The target is a SixA phosphatase family protein from Photobacterium.

Target sequence: MKLLYIVRHAKSSWDDPDLDDHDRPLNQRGLDNAADMAKRFSAWQALPQRILSSTAERAFQTAQFFEQALHPHPTELATTVGLYTDNAHEVVEIIQSVADEVDRLMVVCHNPAINELVARLGLKTENVPTCGVIVFAVHTQQWQAFGPENSQLLFFDYPKRLQ

Starting minibinder sequence: MKVEDLTKDELFILIVLYPMALYYLKKYGPEGAEEVLPEDTPVSKLMRQYSKQRIEKFIELYEKAKELYKAAQ

Backbone model:
Amino acid sequence: MKLLYIVRHAKSSWDDPDLDDHDRPLNQRGLDNAADMAKRFSAWQALPQRILSSTAERAFQTAQFFEQALHPHPTELATTVGLYTDNAHEVVEIIQSVADEVDRLMVVCHNPAINELVARLGLKTENVPTCGVIVFAVHTQQWQAFGPENSQLLFFDYPKRLQ
Amino acid sequence: MKVEDLTKDELFILIVLYPMALYYLKKYGPEGAEEVLPEDTPVSKLMRQYSKQRIEKFIELYEKAKELYKAAQ
């Protein structure tokens, strides 16, 4: 059994109109929410072995909060441009290409790809908020077999749930 | 049902769910934990049973699940 953590990056800044979209950083609310959500997950026993982030600055910053909160647990943080996409199918292909010795994977990426992906996997929600975390048990030994038929929703959490 | 009746995979799922369920149990009481747990699995039913009791029992459930999971390795 594998674990898949799907994370929508935290809230980004629009303060600098000269930055390309790819380079927009987190805003202060995004920084605060990323720290809070990472703290909630730091007590977990089944921590991600690999965090794979979109190259977008807002995604990479979010991933860094999670990677830092997992210390001293050994976690590999990497980026790929393939997760800088609106297309859920491209996100699925990236997950399916992960090495099979990785049993616990976190991906940090973007809407609308996340909304489409998690809906296919069985999450009943209208929208995944920024810094939302969705966790699936994936009943396979090979990431290439990852899909709706072997994915079990475990939980979905976000900064202001039940507030 | 008892935690000893859970499969190895079910024990692992309990271990994964516990920190989130505990966070909401502490913050909002048993109703908070119940709201955030998944529906109608052996694991979620057992966790709901224990979340309605004293918080020490919920912690004991988790510690026992970790022992059983380690022994099943």

All structures and binding effects described here are computational predictions, and none has been measured.

The first candidate carries Val16→Ile in the binder's first helix, and predicted affinity falls. Valine packs against the target's Leu3 and Leu154, whereas isoleucine keeps Leu3 and trades Leu154 for Trp44 and Ala46. Both side chains suit this hydrophobic surface, so the contacts do not readily explain the decline. The starting design remains the reference, the best design so far.

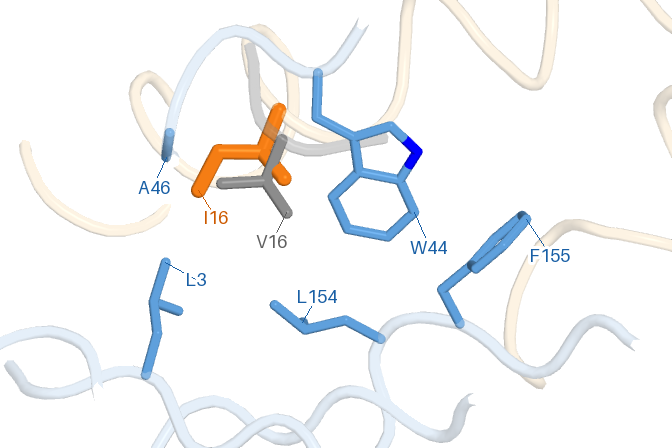
Val16→Ile near the target's Leu3, Trp44, Ala46 and Leu154, with the old side chain gray, the new one orange and target residues blue. Each close-up shows one of several predicted models, with close polar atoms joined by dashes; only those that persist from model to model count as bonds in the text.

Combining Val16→Ile with Met20→Gly and Asp40→Gly is predicted to be strongly deleterious. Met20 rests on the target's Phe155, while glycine only grazes Trp44, and loop position 40 has no stable contact in either form. Losing the methionine's packing and placing a flexible glycine in a helix may both contribute.

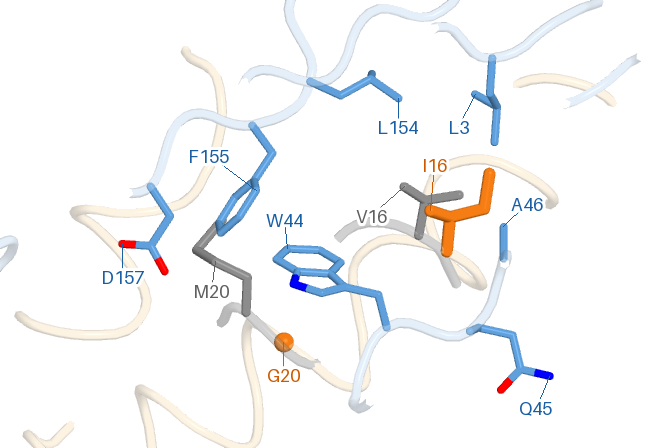
Val16→Ile and Met20→Gly beside the target's Leu3, Trp44, Ala46, Leu154 and Phe155.

With Phe12→Trp, Ile13→Tyr and Tyr23→Glu, the candidate comes out far behind in the prediction, and its placement on the target is uncertain. In the reference, Phe12 covers the target's Met1, Leu3 and Ala46, Ile13 meets Met1 and Leu154, and Tyr23 lies against Arg40. The larger rings may crowd the hydrophobic patch, although no single mutation can be blamed.

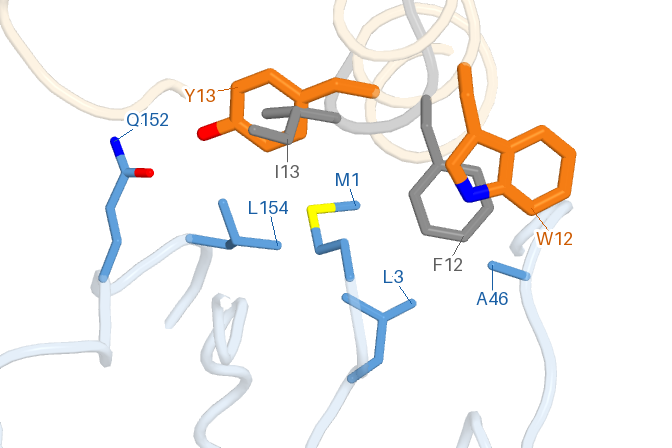
Ile13→Tyr and Phe12→Trp near the target's Met1, Leu3, Ala46 and Leu154.

Asp9→Met, Pro19→Met and Tyr23→Glu are together expected to give a much weaker binder. The original residues touch the target's Met1, Trp44 and Arg40, respectively, and the new ones cannot be placed reliably. Glutamate could in principle pair with Arg40, but neither candidate carrying it shows a benefit.

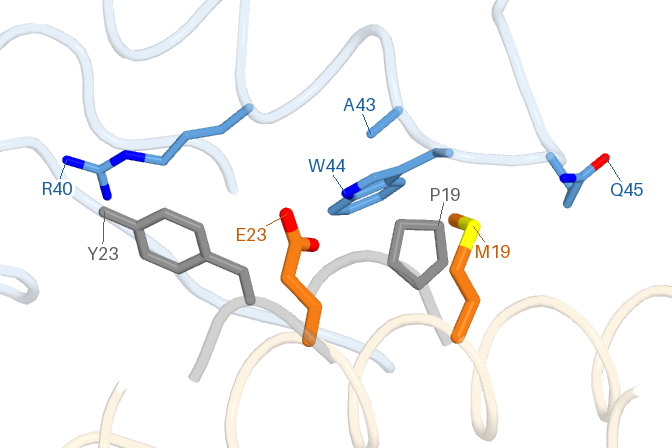
Pro19→Met and Tyr23→Glu with the target's Arg40, Ala43, Trp44 and Gln45.

Predicted affinity falls with Leu17→Val, Val36→Trp and Lys66→Asn. The shorter residue at 17 holds the target's Leu154 but no longer reaches Phe155. Position 36, in the second helix, moves from the target's Arg161 to Phe155, and position 66 loses a marginal contact with Gln45. The new aromatic contact apparently does not offset the other changes.

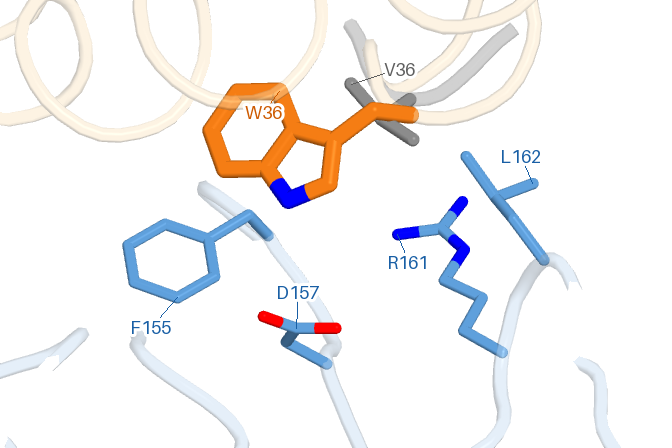
Val36→Trp among the target's Phe155, Asp157, Arg161 and Leu162.

Phe12→Trp, Val16→Phe and Tyr28→Glu are predicted to destabilize the complex greatly. Phe16 extends to the target's Ala46 and Val135, Trp12 loses Ala46, and Glu28 stays against Leu162. The binder's Glu35 gains a salt bridge to the target's Arg161, but its Asp9, Ile15 and Leu17 each lose a contact, suggesting that the larger rings disturb the seating of the first helix.

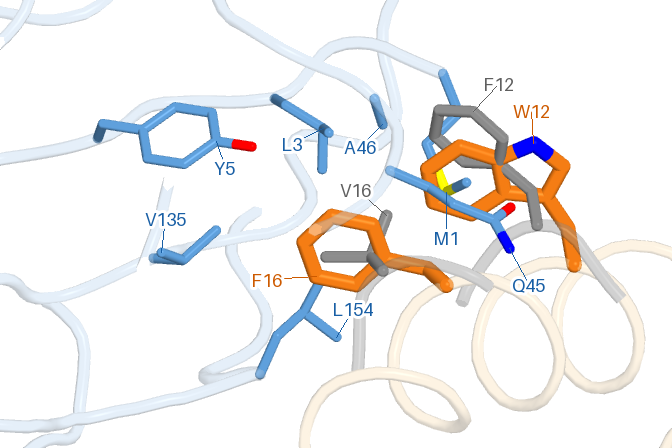
Val16→Phe and Phe12→Trp near the target's Met1, Leu3, Ala46, Val135 and Leu154.

The single mutation Tyr18→Gly is predicted to be strongly deleterious, leaving no well-defined binding mode. Tyr18 makes no persistent contact with the target, so its role is probably structural: glycine may weaken the helix or remove packing within the binder.

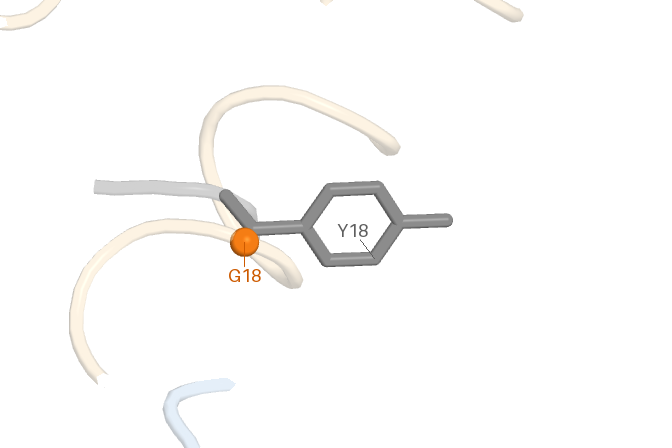
Tyr18→Gly, with no target residue near enough to be drawn.

A candidate with Ile13→Thr, Pro19→Val and Lys66→Thr trails far behind in the prediction and cannot be positioned with confidence. Threonine brings a hydroxyl to a site that packs against the target's Met1 and Leu154, and valine replaces the proline that meets Trp44. Either could matter more than the peripheral change at 66.

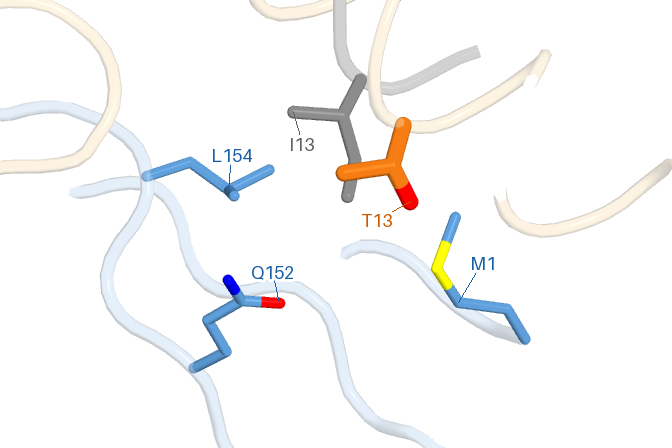
Ile13→Thr beside the target's Met1, Gln152 and Leu154.

For Ile13→Lys, Pro19→Phe and Val36→Tyr, predicted affinity drops sharply, and the modelled arrangement is again unreliable. Lysine introduces a charge beside the target's nonpolar Met1 and Leu154, while rings replace the compact residues against Trp44 and Arg161. Charge and bulk are both plausible causes.

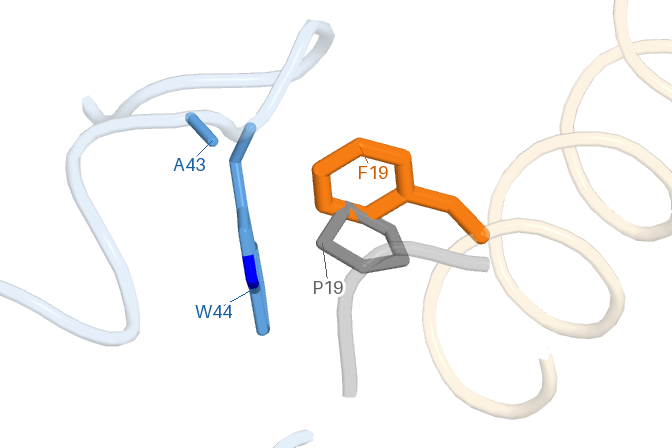
Pro19→Phe, laid onto the reference's pose, with the target's Ala43 and Trp44.

Leu17→Phe alone is expected to make a much weaker binder. The ring retains the target's Leu154 and Phe155 and adds Trp44, and neighboring binder residues gain contacts too. However, the binder's Phe12, Ile15 and Tyr24 lose the target's Ala46, Gln45 and Arg161, respectively. This position may need leucine's particular shape more than additional hydrophobic surface.

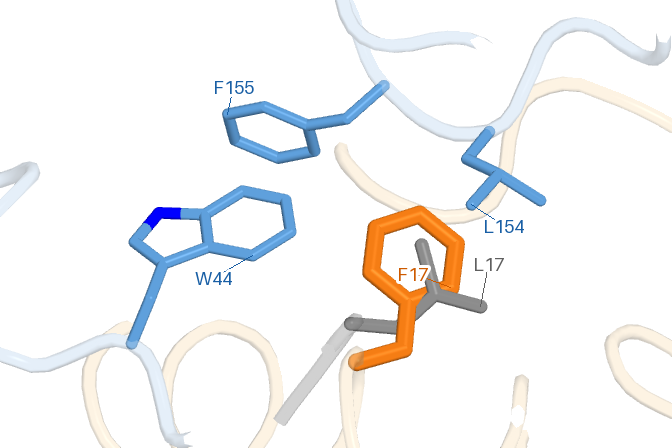
Leu17→Phe against the target's Trp44, Leu154 and Phe155.

Val16→Leu, Leu17→Phe and Tyr24→Trp together are predicted to destabilize the complex severely, and no dependable pose emerges. The reference's Tyr24 hydrogen-bonds to the target's Arg40 and Asp157, and tryptophan lacks its hydroxyl. Since Leu17→Phe is already costly alone, the effects at 16 and 24 remain unresolved.

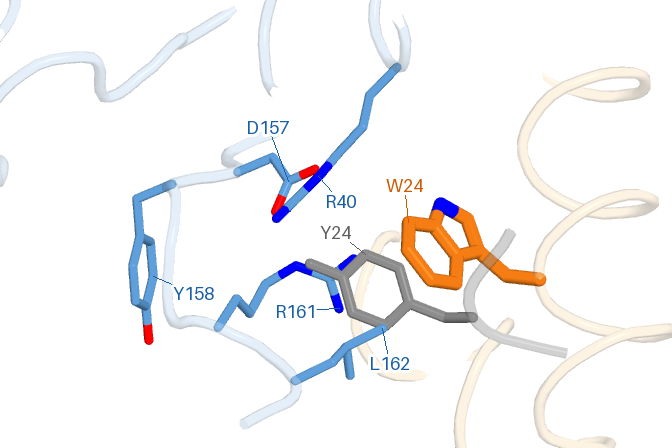
Tyr24→Trp among the target's Arg40, Asp157, Arg161 and Leu162.

The combination of Ile15→Val, Leu17→Met and Gly32→Asp comes out far behind in the prediction. Val15 only brushes the target's Gln45, and Met17 keeps Leu154 but loses Phe155. Asp32 presses on the target's Leu162, which glycine scarcely reached, while the binder's Glu35 loses that contact. Looser packing and a carboxylate against leucine may share the cost.

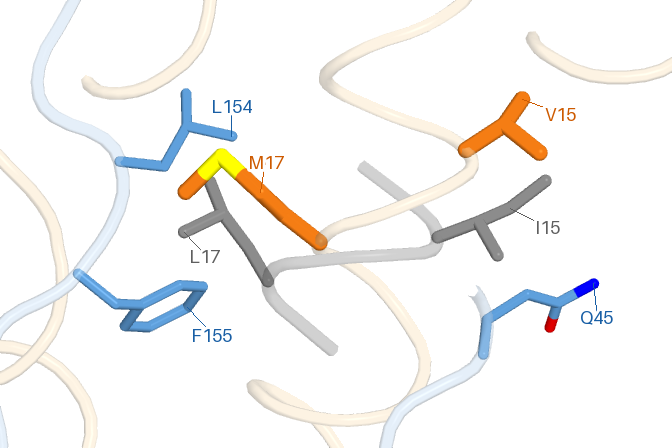
Leu17→Met and Ile15→Val with the target's Gln45, Leu154 and Phe155.

With Phe12→Asp, Leu17→Glu and Tyr23→Trp, predicted affinity falls steeply, and the new contacts cannot be assigned. Two hydrophobic residues become acidic, and the ring facing the target's Arg40 grows. Burying a charge at 17, against the target's Leu154 and Phe155, is a likely liability, though it is not tested separately.

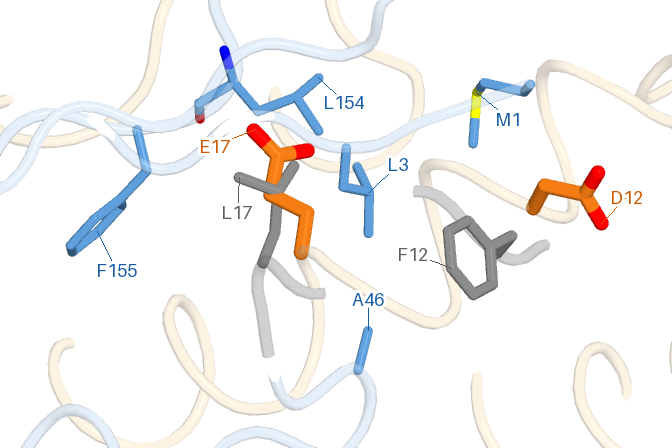
Phe12→Asp and Leu17→Glu near the target's Met1, Leu3, Ala46, Leu154 and Phe155.

Lys66→Leu is predicted to be essentially neutral. This lysine in the fourth helix hardly reaches the target's Gln45, and leucine forms no lasting contact, consistent with a position outside the main interface. The reference is still the starting design.

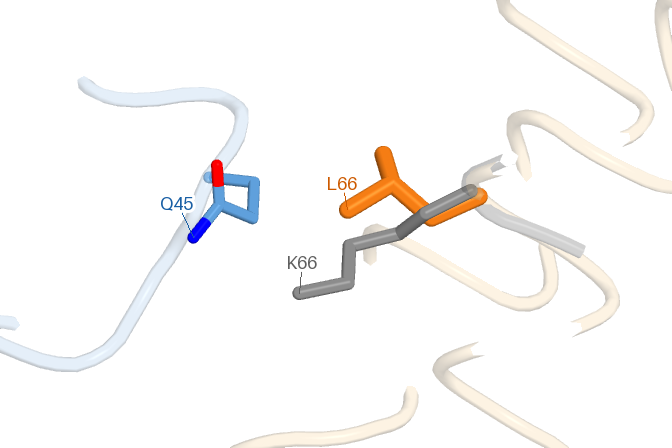
Lys66→Leu near the target's Gln45.

With Glu35→Lys, predicted affinity rises. Both residues pack against the target's Leu162, and the binder's Ile13 loses its contact with Met1, so packing does not account for the gain. The charge reversal may suit a target with several acidic residues, but no new salt bridge appears. This candidate becomes the reference.

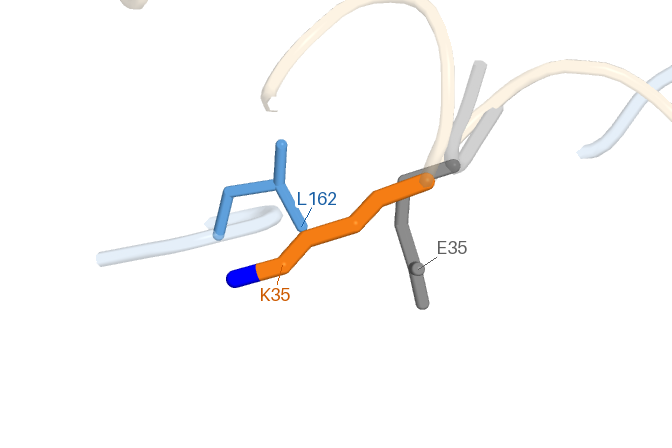
Glu35→Lys beside the target's Leu162.

On this background, Val36→Trp is predicted to be strongly deleterious. Valine packs against the target's Arg161 and Leu162, whereas tryptophan turns to Phe155 and forms a backbone hydrogen bond with Arg161. Despite some gains elsewhere, the binder's Val16 loses the target's Leu154 and its Tyr24 loses Arg161. All three candidates with a ring at 36 are computed to be weaker, suggesting limited room there.

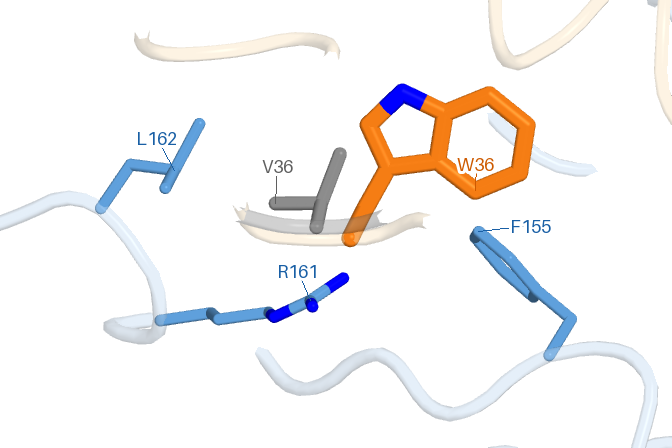
Val36→Trp with the target's Phe155, Arg161 and Leu162.

Adding Phe12→Glu, Val16→Ile and Pro38→Ala to the reference is predicted to stabilize the complex. The binder shifts on the target: Glu12 retains only Met1, and Ile16 leaves Leu154 for Leu3, Trp44 and Ala46, partly taking over from Phe12. The binder's Leu17 exchanges Phe155 for Trp44, which Met20 also reaches.

Ala38, in a binder loop, packs against the target's Leu153 and Leu154 and forms a backbone-to-backbone hydrogen bond with Leu154, which proline only grazed. Unlike proline, alanine has an amide hydrogen to offer a strand edge. This may contribute, but no mutation can be credited individually, and Val16→Ile alone was unfavorable in the starting design. All three are carried into the new reference.

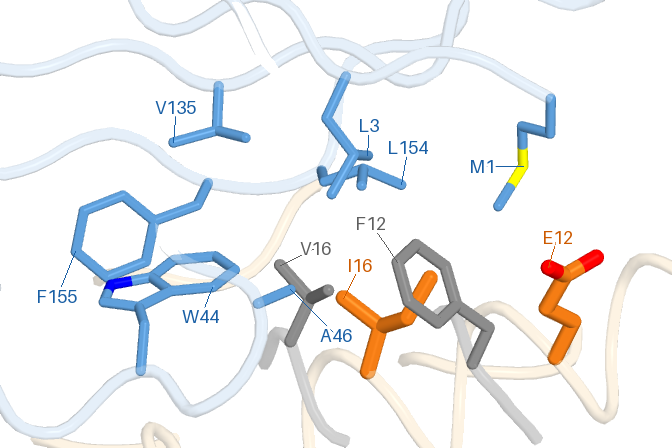
Val16→Ile and Phe12→Glu near the target's Met1, Leu3, Trp44, Ala46 and Leu154.

A candidate adding Ala21→Gln, Lys45→Ile and Arg54→Asn comes out ahead in the prediction. These positions, in the first helix, the third helix and a loop, make no stable target contact before or after mutation. Any benefit is presumably indirect, through the binder's fold or charge, and all three mutations are kept.

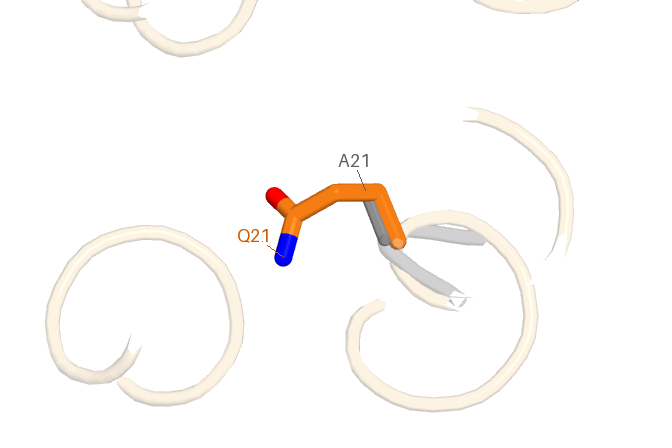
Ala21→Gln, with no target residue within drawing range.

The best design overall combines Phe12→Glu, Val16→Ile, Ala21→Gln, Glu35→Lys, Pro38→Ala, Lys45→Ile and Arg54→Asn. It is expected to be a much stronger binder than the starting design, and its interface is modelled with confidence.

Final sequence: MKVEDLTKDELEILIILYPMQLYYLKKYGPEGAEKVLAEDTPVSILMRQYSKQNIEKFIELYEKAKELYKAAQ

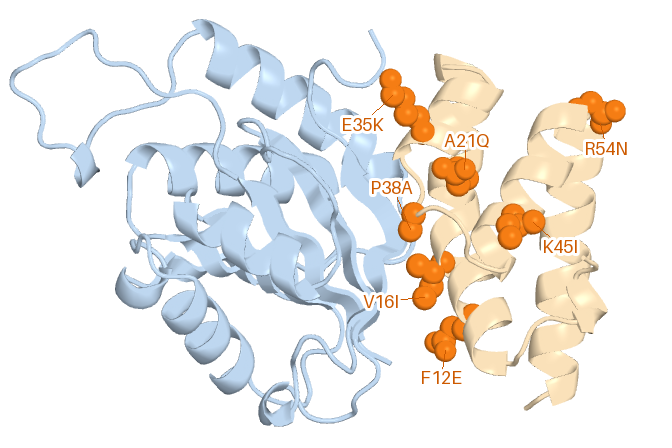
The final complex, with the target pale blue, the binder pale orange and side chains that differ from the start as orange spheres.

The predictions favor medium-sized hydrophobic side chains at binder positions 13, 16, 17 and 20, covering the target's Met1, Leu3, Trp44, Ala46, Leu154 and Phe155, with proline retained at 19 beside Gln45. Binder tyrosines carry the adjoining region: Tyr23 packs against the target's Arg40 and Ala43, Tyr24 hydrogen-bonds to Asp157, and Tyr28 hydrogen-bonds to Arg40. These roles are mostly inferred from contacts and combined mutations.

Along the target's strand and the loop that follows it, the models favor lysine at binder position 35 and compact residues at 36 and 38, with backbone hydrogen bonds to the target's Arg161, Phe156 and Leu154, respectively. Glutamate is accommodated at binder position 12 in the company of Ile16 and Ala38. The predictions argue most directly against phenylalanine at 17, tryptophan at 36 and glycine at 18, and less conclusively against polar or charged residues at 13 and 17.